Substitutions in a helical minibinder against a DUF4440 protein

The binder covers a surface of the target, a DUF4440 domain-containing protein from Bacteroidota, that spans a short helix, several strands and the adjoining loops. Aromatic and aliphatic side chains mix there with polar ones. All structures and binding outcomes described here are computed, and none is measured.

Target sequence: METPTKITPQQIEEQEAILLQAMQTSNVALLDKLIHPQLQFTIPTGQVVSKAMDLEGYRSGNMTIESMAPSEQQIQIIGESAVVTVKIDMKGVFLGQPFQGLFRFTRFWKLIDNQWQIVGGSSVQINA

Starting binder, 63 residues: MYSEEEKELIKEFLKNQMEFFGELIAKNEGSDKAEKAIEKGLKKYKDDKEIREFLKKELEKYR

Predicted structure:
């Protein structure tokens, strides 16, 4: 059976929207489906976190994201992969205390078995 | 309530993320709010010596 169907930026726009909603609702089951088991993600301190680490903040309740306001989203389709950059104004609660920050995320998506999964990325803090 | 694997993930999460969020909270809301976040962590994980010792060290950054 041949590899299916046209890959379009709209598919990634939809995955990105689903991802942000899953983060804002702490939907660990959905996040688990969107994130590849071998994820490597660099956080603003320069540390690299795994999928298990990324999900732990949501699962434990130590971090809750209340809003993500995306802007400047750019999507590049490269074969069966996509690179996304997006600026996100993020607000949430960490250990009971509110936080907010402006970040630029880079996310790398790969189409695996007809499902888009995040396989890597990074975030940097933007000084406003 | 937490498995050994879950306890290790919680420790690693806090070690990786506490510095970032603590500094962000301190800049947004003041260092006393960063102290409150760390104090909540100390209460939540009072029965884990390693997490408690790590969080006590983090608390000193804001005093």
């Amino acid at each position: 059976m041949e590899t299916p169907t046209k890959i379009t930026p709209q598919q990634i726009e939809e995955q990105e929207a689903i991802l942000l909603q899953a983060m804002q609702t702490s939907n660990v089951a959905l996040l688990d489906k969107l994130i590849h088991p071998q994820l490597q993600f660099t956080i603003p301190t320069g540390q690299v976190v795994s999928k298990a680490m990324d999900l732990e903040g949501y699962r434990s309740g130590n971090m809750t994201i209340e809003s993500m306001a995306p802007s400047e989203q750019q999507i590049q389709i490269i074969g069966e992969s996509a690179v996304v950059t997006v600026k996100i104004d993020m607000k949430g609660v960490f250990l009971g205390q509110p936080f907010q920050g402006l970040f630029r995320f880079t996310r790398f998506w790969k189409l695996i078995d007809n499902q888009w999964q995040i396989v890597g990325g990074s975030s940097v803090q933007i000084n406003a | 309530m937490y498995s050994e694997e879950e306890k290790e993930l919680i420790k690693e999460f806090l070690k990786n993320q506490m510095e970032f969020f603590g500094e962000l909270i301190a800049k947004n809301e003041g260092s006393d709010k960063a102290e409150k976040a760390i104090e909540k962590g100390l209460k939540k994980y009072k029965d884990d010596k390693e997490i408690r010792e790590f969080l006590k060290k983090e608390l000193e950054k804001y005093r």

The binder's first helix runs from target A52 and E56 to target F94, F99 and F103. Its second helix lies against target N62, L95 and Q97. Each mutant is made from, and compared with, the best design so far, called the template. Substitutions always refer to the binder.

The first mutant is S31K, at a second-helix serine with no steady target contact. It scores about the same as the template and is not kept. The lysine finds no partner either, so this position probably faces solvent.

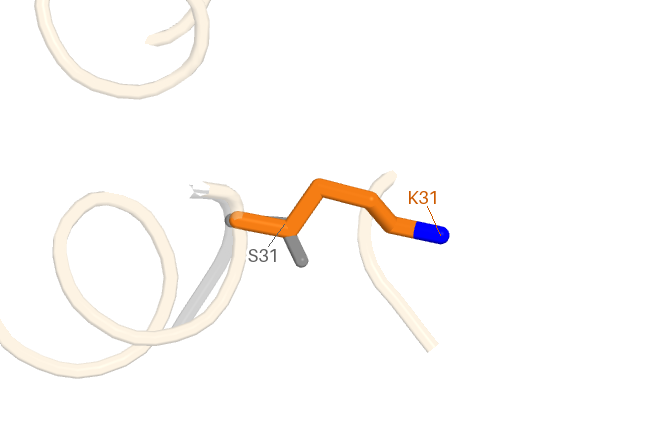
S31K, with no target residue near enough to draw; close-ups show the old side chain in gray, the new in orange and target residues in blue. Dashes in these pictures mark polar contacts in a single prediction; some don't hold up in repeat predictions, and the text doesn't count them.

E12F replaces a first-helix glutamate that rests against target M53. Predicted affinity increases, and this mutant becomes the template. The phenylalanine lies on target Q47, and nearby contacts rearrange: binder L9 moves onto target M53, while binder Y2 reaches target A52 and hydrogen-bonds to R59. A ring may cover this uncharged patch better than a carboxylate, which is costly to remove from water.

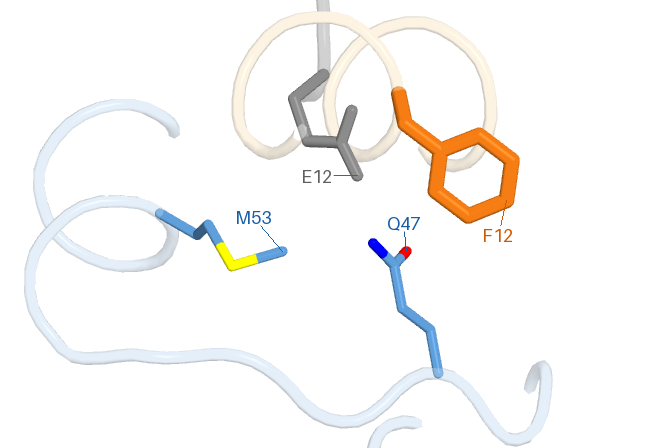
E12F with target Q47 and M53.

I25N changes a first-helix isoleucine that sits against target F94 and Q97. The calculation strongly disfavors it. The asparagine holds no steady contact, and the binder shifts its pose. A small polar amide is probably a poor replacement for branched hydrocarbon beside an aromatic ring.

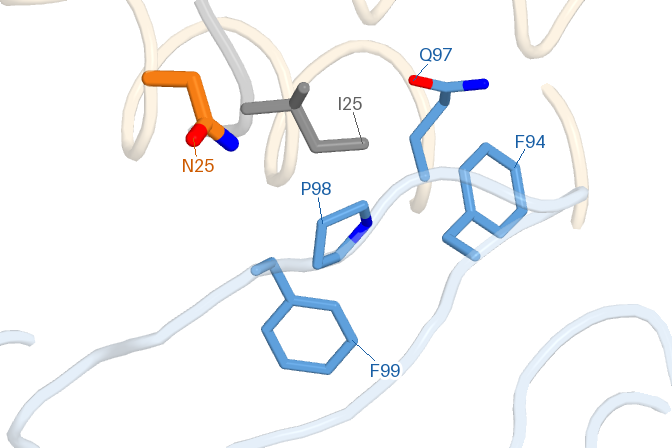
I25N with target F94, Q97, P98 and F99.

In L14Y, the original leucine, also in the first helix, only grazes target S60 and N62. The mutant scores far below the template. It cannot be placed on the target with confidence, so no contacts explain the loss, though the larger tyrosine may crowd the interface or the binder's own core.

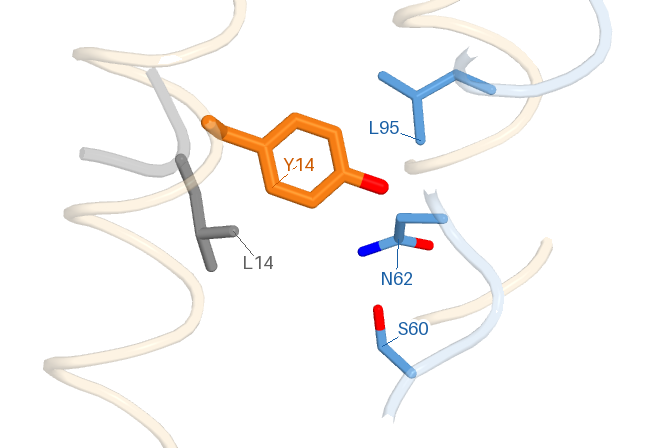
L14Y with target S60, N62 and L95.

K33S/A37I alters two second-helix residues that both touch target Q97. The result is a much poorer predicted binder. The serine loses its contact, whereas the isoleucine reaches target F94 and L95 as well as Q97. Touching more of the target is no guarantee of improvement: the added bulk may push the proteins apart, although the lost lysine could also be responsible.

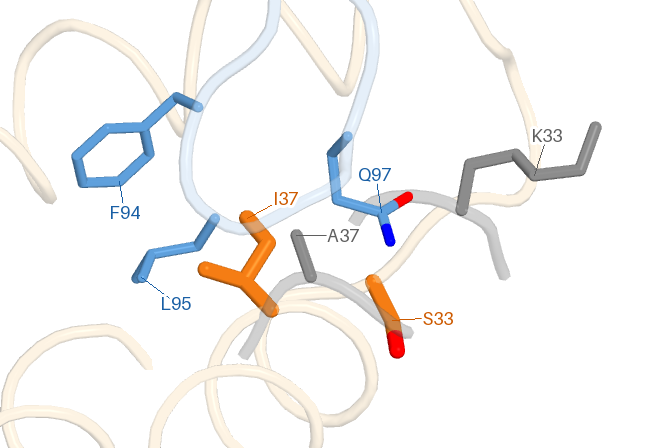
K33S/A37I with target F94, L95 and Q97.

L24E/E29R acts near the end of the first helix, where L24 lies on target F99 and Q100 and E29 meets target P98. Predicted affinity decreases sharply. No reliable pose emerges. Burying a carboxylate against a phenylalanine is a plausible cause, but the arginine's share cannot be separated out.

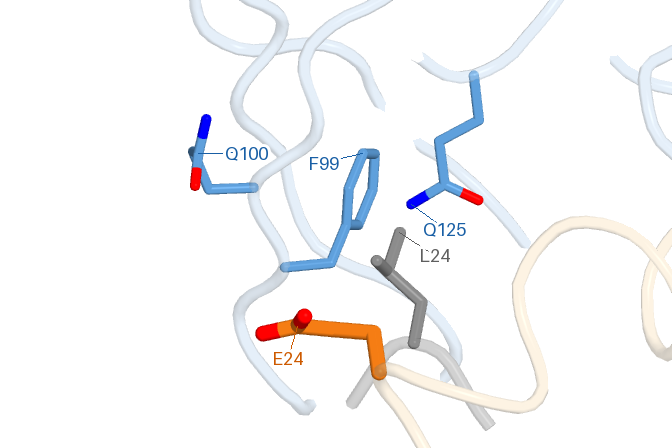
L24E, overlaid on the template's pose, with target F99, Q100 and Q125.

I10Y/L24G changes that same leucine, along with a first-helix isoleucine touching target M53 and E56. This pair is heavily disfavored by the calculation, and its placement is uncertain. Glycine removes the side chain that covered target F99 and tends to weaken helices, while tyrosine may be too large at position 10. Either could account for the result.

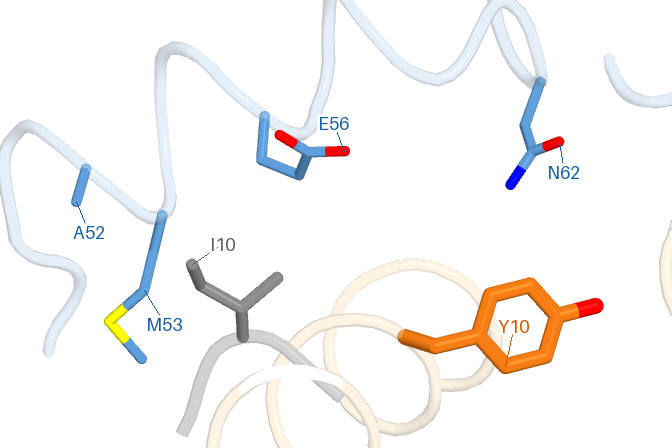
I10Y, overlaid on the template's pose, with target A52, M53, E56 and N62.

K36N shortens a second-helix lysine that leans on target Q97. It scores far below the template. The asparagine still touches Q97, so the local contacts do not explain the drop. Binder Y2, some distance away, loses target A52 and R59, which may reflect a small change in seating. Asparagine is also a weaker helix former than lysine.

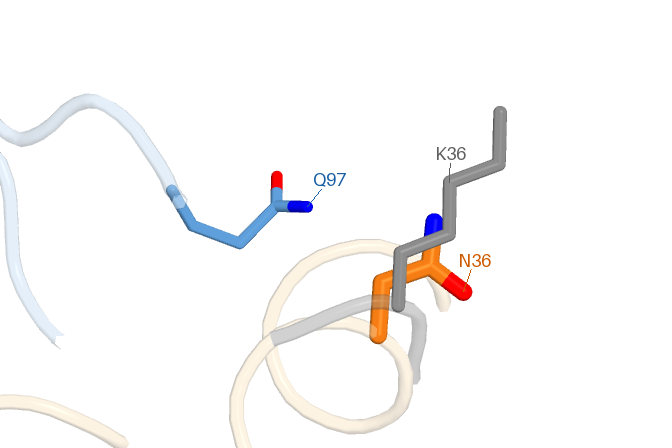
K36N with target Q97.

Y2A/N28L involves both ends of the first helix. Y2, in the loop before it, touches target A52 and hydrogen-bonds to R59, while N28 hydrogen-bonds to the backbone of target Q100. Predicted affinity falls steeply. The alanine makes no lasting contact, and the leucine rests on Q100 but has no side-chain group able to bond to it. Losing either polar anchor might be the cause.

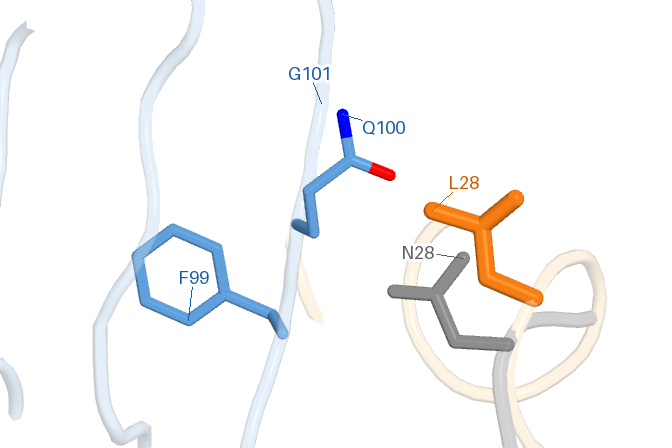
N28L with target F99, Q100 and G101.

L9F/M18I exchanges first-helix residues that contact target M53 and F94, respectively. The predicted affinity is essentially unchanged, and the template stays. Each new side chain keeps its predecessor's partner, suggesting that these sites accept more than one hydrophobic shape.

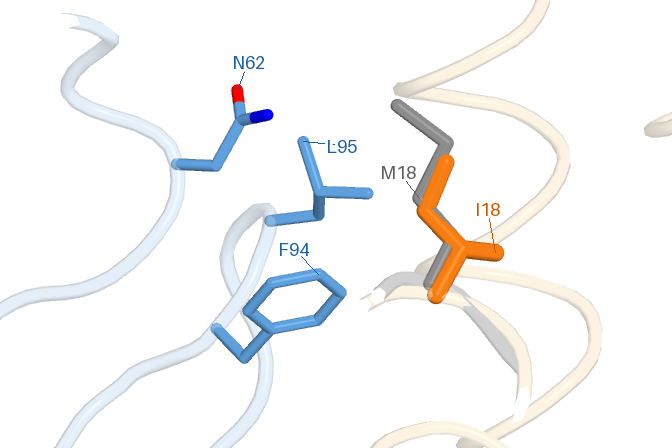
M18I with target N62, F94 and L95.

In F13Y/K33E, the first-helix phenylalanine lies among target I43, Q47, V49 and M53, and the lysine touches target Q97. The mutant scores level with the template and is set aside. The tyrosine keeps the same neighbors, and the glutamate hydrogen-bonds to Q97. The charge reversal may be tolerated because glutamine is neutral and can partner either sign.

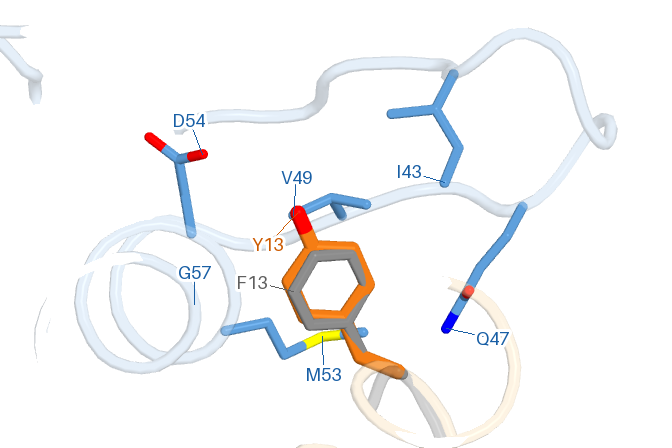
F13Y with target I43, Q47, V49, M53, D54 and G57.

A37D puts a charge in place of the second-helix alanine next to target Q97. The calculation disfavors it by a wide margin and finds no dependable pose. Aspartate would probably be shielded from water near target F94 and L95. Together with the earlier isoleucine mutant, this suggests a tight site suited to a small nonpolar residue.

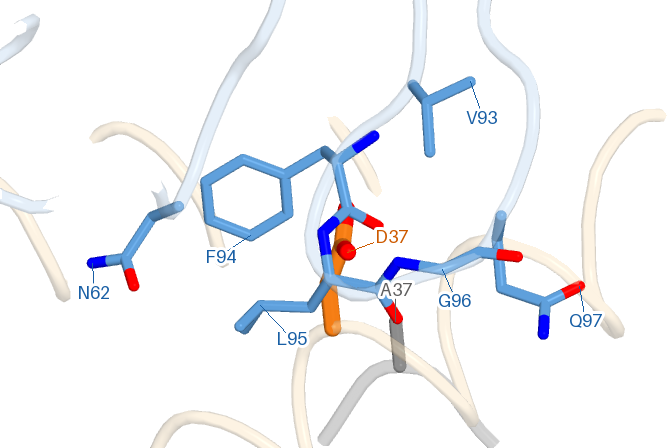
A37D, overlaid on the template's pose, with target F94, L95, G96 and Q97.

K44R/Y45L changes adjacent second-helix residues that both hydrogen-bond to target N62, with K44 also bonding to the backbone of target S60. This is a far poorer predicted binder. The arginine keeps N62 and touches target L95 but loses S60, and the leucine has no stable contact. The thinner hydrogen-bond network is a likely reason, though neither substitution is tested alone.

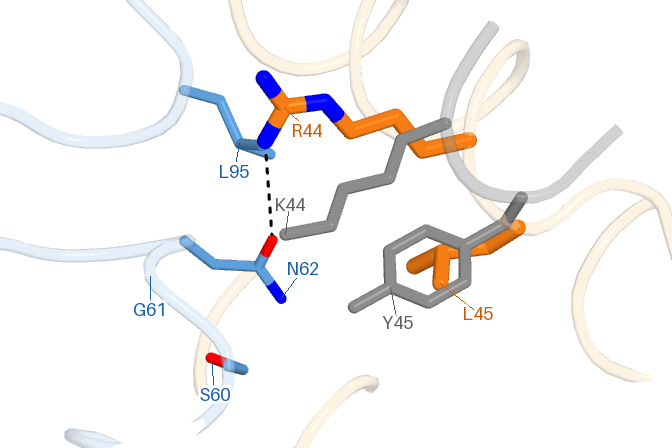
K44R/Y45L with target S60, G61, N62 and L95.

F21N/E29K replaces the first-helix phenylalanine nestled among target M63, F94 and F99, and the glutamate beside target P98. Predicted affinity decreases greatly, and the pose becomes unreliable. Asparagine is unlikely to fill such a hydrophobic hollow. However, both mutants with a positive charge at position 29 fare badly, so the lysine may contribute.

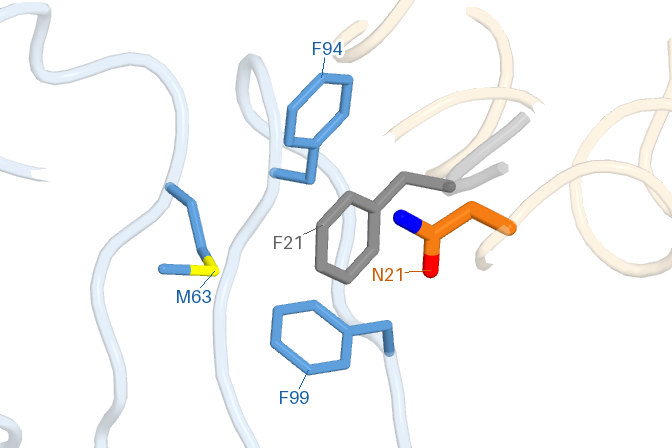
F21N, overlaid on the template's pose, with target M63, F94 and F99.

N16L/M18F falls in the middle of the first helix. In the template, N16 touches and hydrogen-bonds to target T45, and M18 contacts target F94. The mutant scores above the template and takes its place. The leucine settles on target Q47, and the phenylalanine spans target F94 and L95. Broader nonpolar coverage may outweigh the lost hydrogen bond, but the gain belongs to the pair.

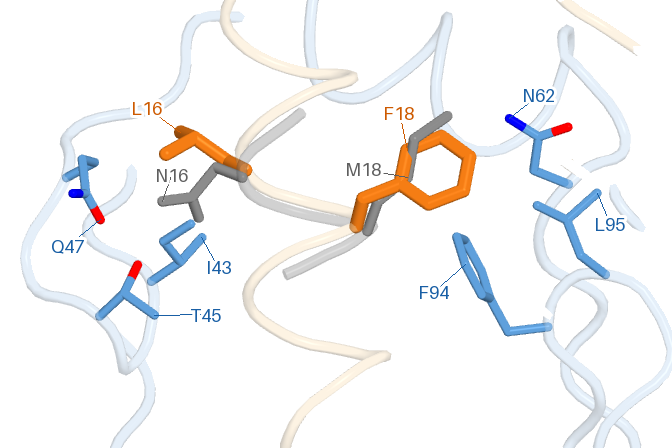
N16L/M18F with target T45, Q47, F94 and L95.

F18Y/L24I adds a hydroxyl to the ring lying on target F94 and L95, and reshapes the leucine on target F99 and Q100. The calculation strongly disfavors the combination. The tyrosine keeps its partners, but the isoleucine only brushes the target, and binder K36 loses target Q97. Branching close to the backbone may spoil the fit at position 24, or the hydroxyl may be hard to bury.

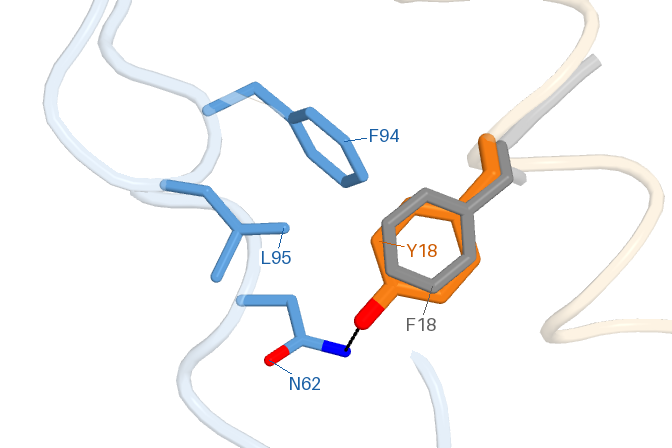
F18Y with target N62, F94 and L95.

L16M/K40Y changes the leucine on target Q47 and a second-helix lysine on target L95. It is a poorer predicted binder than the template. Both new residues keep the same partners, so the contacts offer no explanation. Methionine's flexibility or tyrosine's bulk might be the cost.

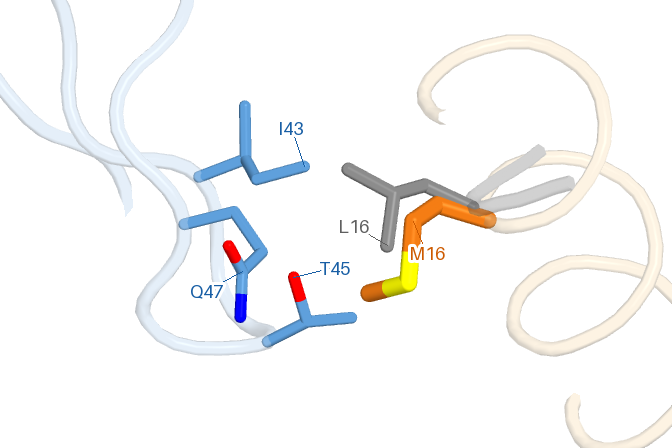
L16M with target I43, T45 and Q47.

L9Q/F12Y makes two first-helix residues more polar, where L9 touches target M53 and F12 touches target Q47. Predicted affinity holds steady, so the template is retained. The glutamine stays on M53, and the tyrosine moves there too. These positions may be exposed enough for neutral polar groups to remain in water.

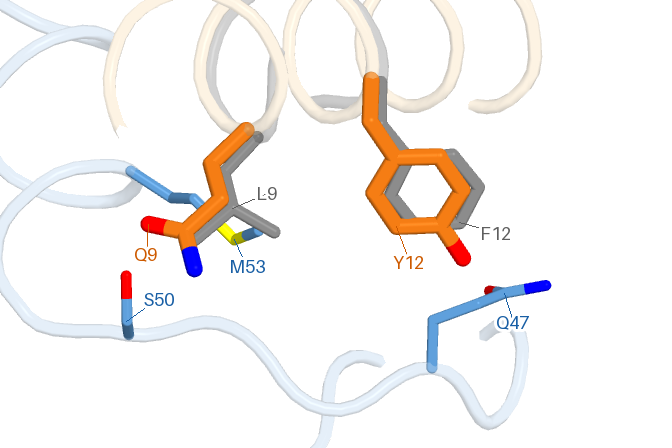
L9Q/F12Y with target Q47, S50 and M53.

Q17F replaces a first-helix glutamine that touches target F94. The mutant scores far below the template. The phenylalanine also contacts F94, so the contacts leave the loss unexplained. A rigid ring may fit poorly near the polar target residues S60 and N62.

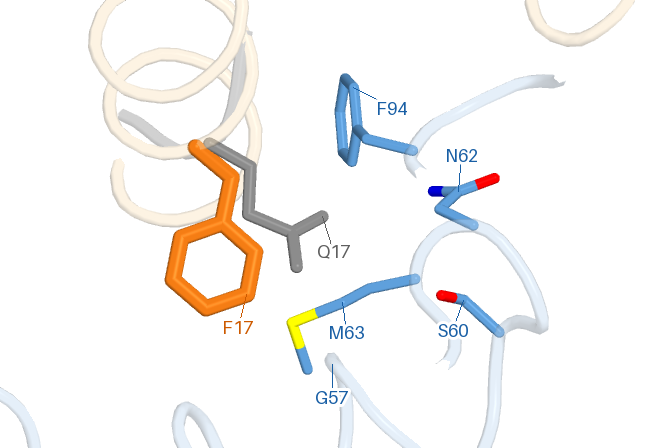
Q17F with target S60, N62, M63 and F94.

The best design overall is E12F/N16L/M18F. It is a better predicted binder than the starting design, and its interface is modelled with confidence.

Final sequence: MYSEEEKELIKFFLKLQFEFFGELIAKNEGSDKAEKAIEKGLKKYKDDKEIREFLKKELEKYR

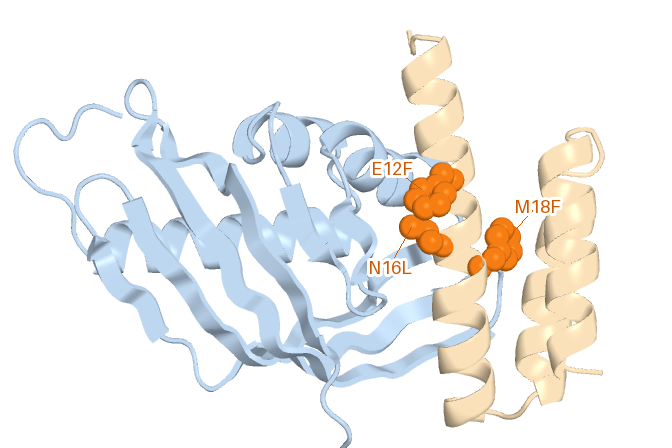
The final complex, with the target in pale blue, the binder in pale orange and the side chains that differ from the start as orange spheres.

On this target, the predictions favor a hydrophobic first-helix face centered on target F94, L95 and F99. Binder F18, F21, L24 and I25 supply it, with F20 beside them on target P44, T45 and F103. Farther along, the calculation favors an aromatic residue at binder position 12 and, in combination with F18, a leucine at 16, both near target Q47. Binder positions 9 and 31 appear permissive, and tyrosine is tolerated at 13.

Around that core, the favored designs keep their polar anchors: binder Y2 to target E56 and R59, N28 to the backbone of target Q100, and K44 and Y45 to target N62, with K44 also reaching the S60 backbone. Near target Q97, they keep a lysine at binder position 36 and a small alanine at 37. The predictions argue against polar or very small residues at binder positions 21, 24 and 25, aromatic rings at 14 and 17, and charge or bulk at 37. The evidence for the anchors, for positions 21 and 24, and for bulk at 37 comes from paired substitutions and is correspondingly less certain.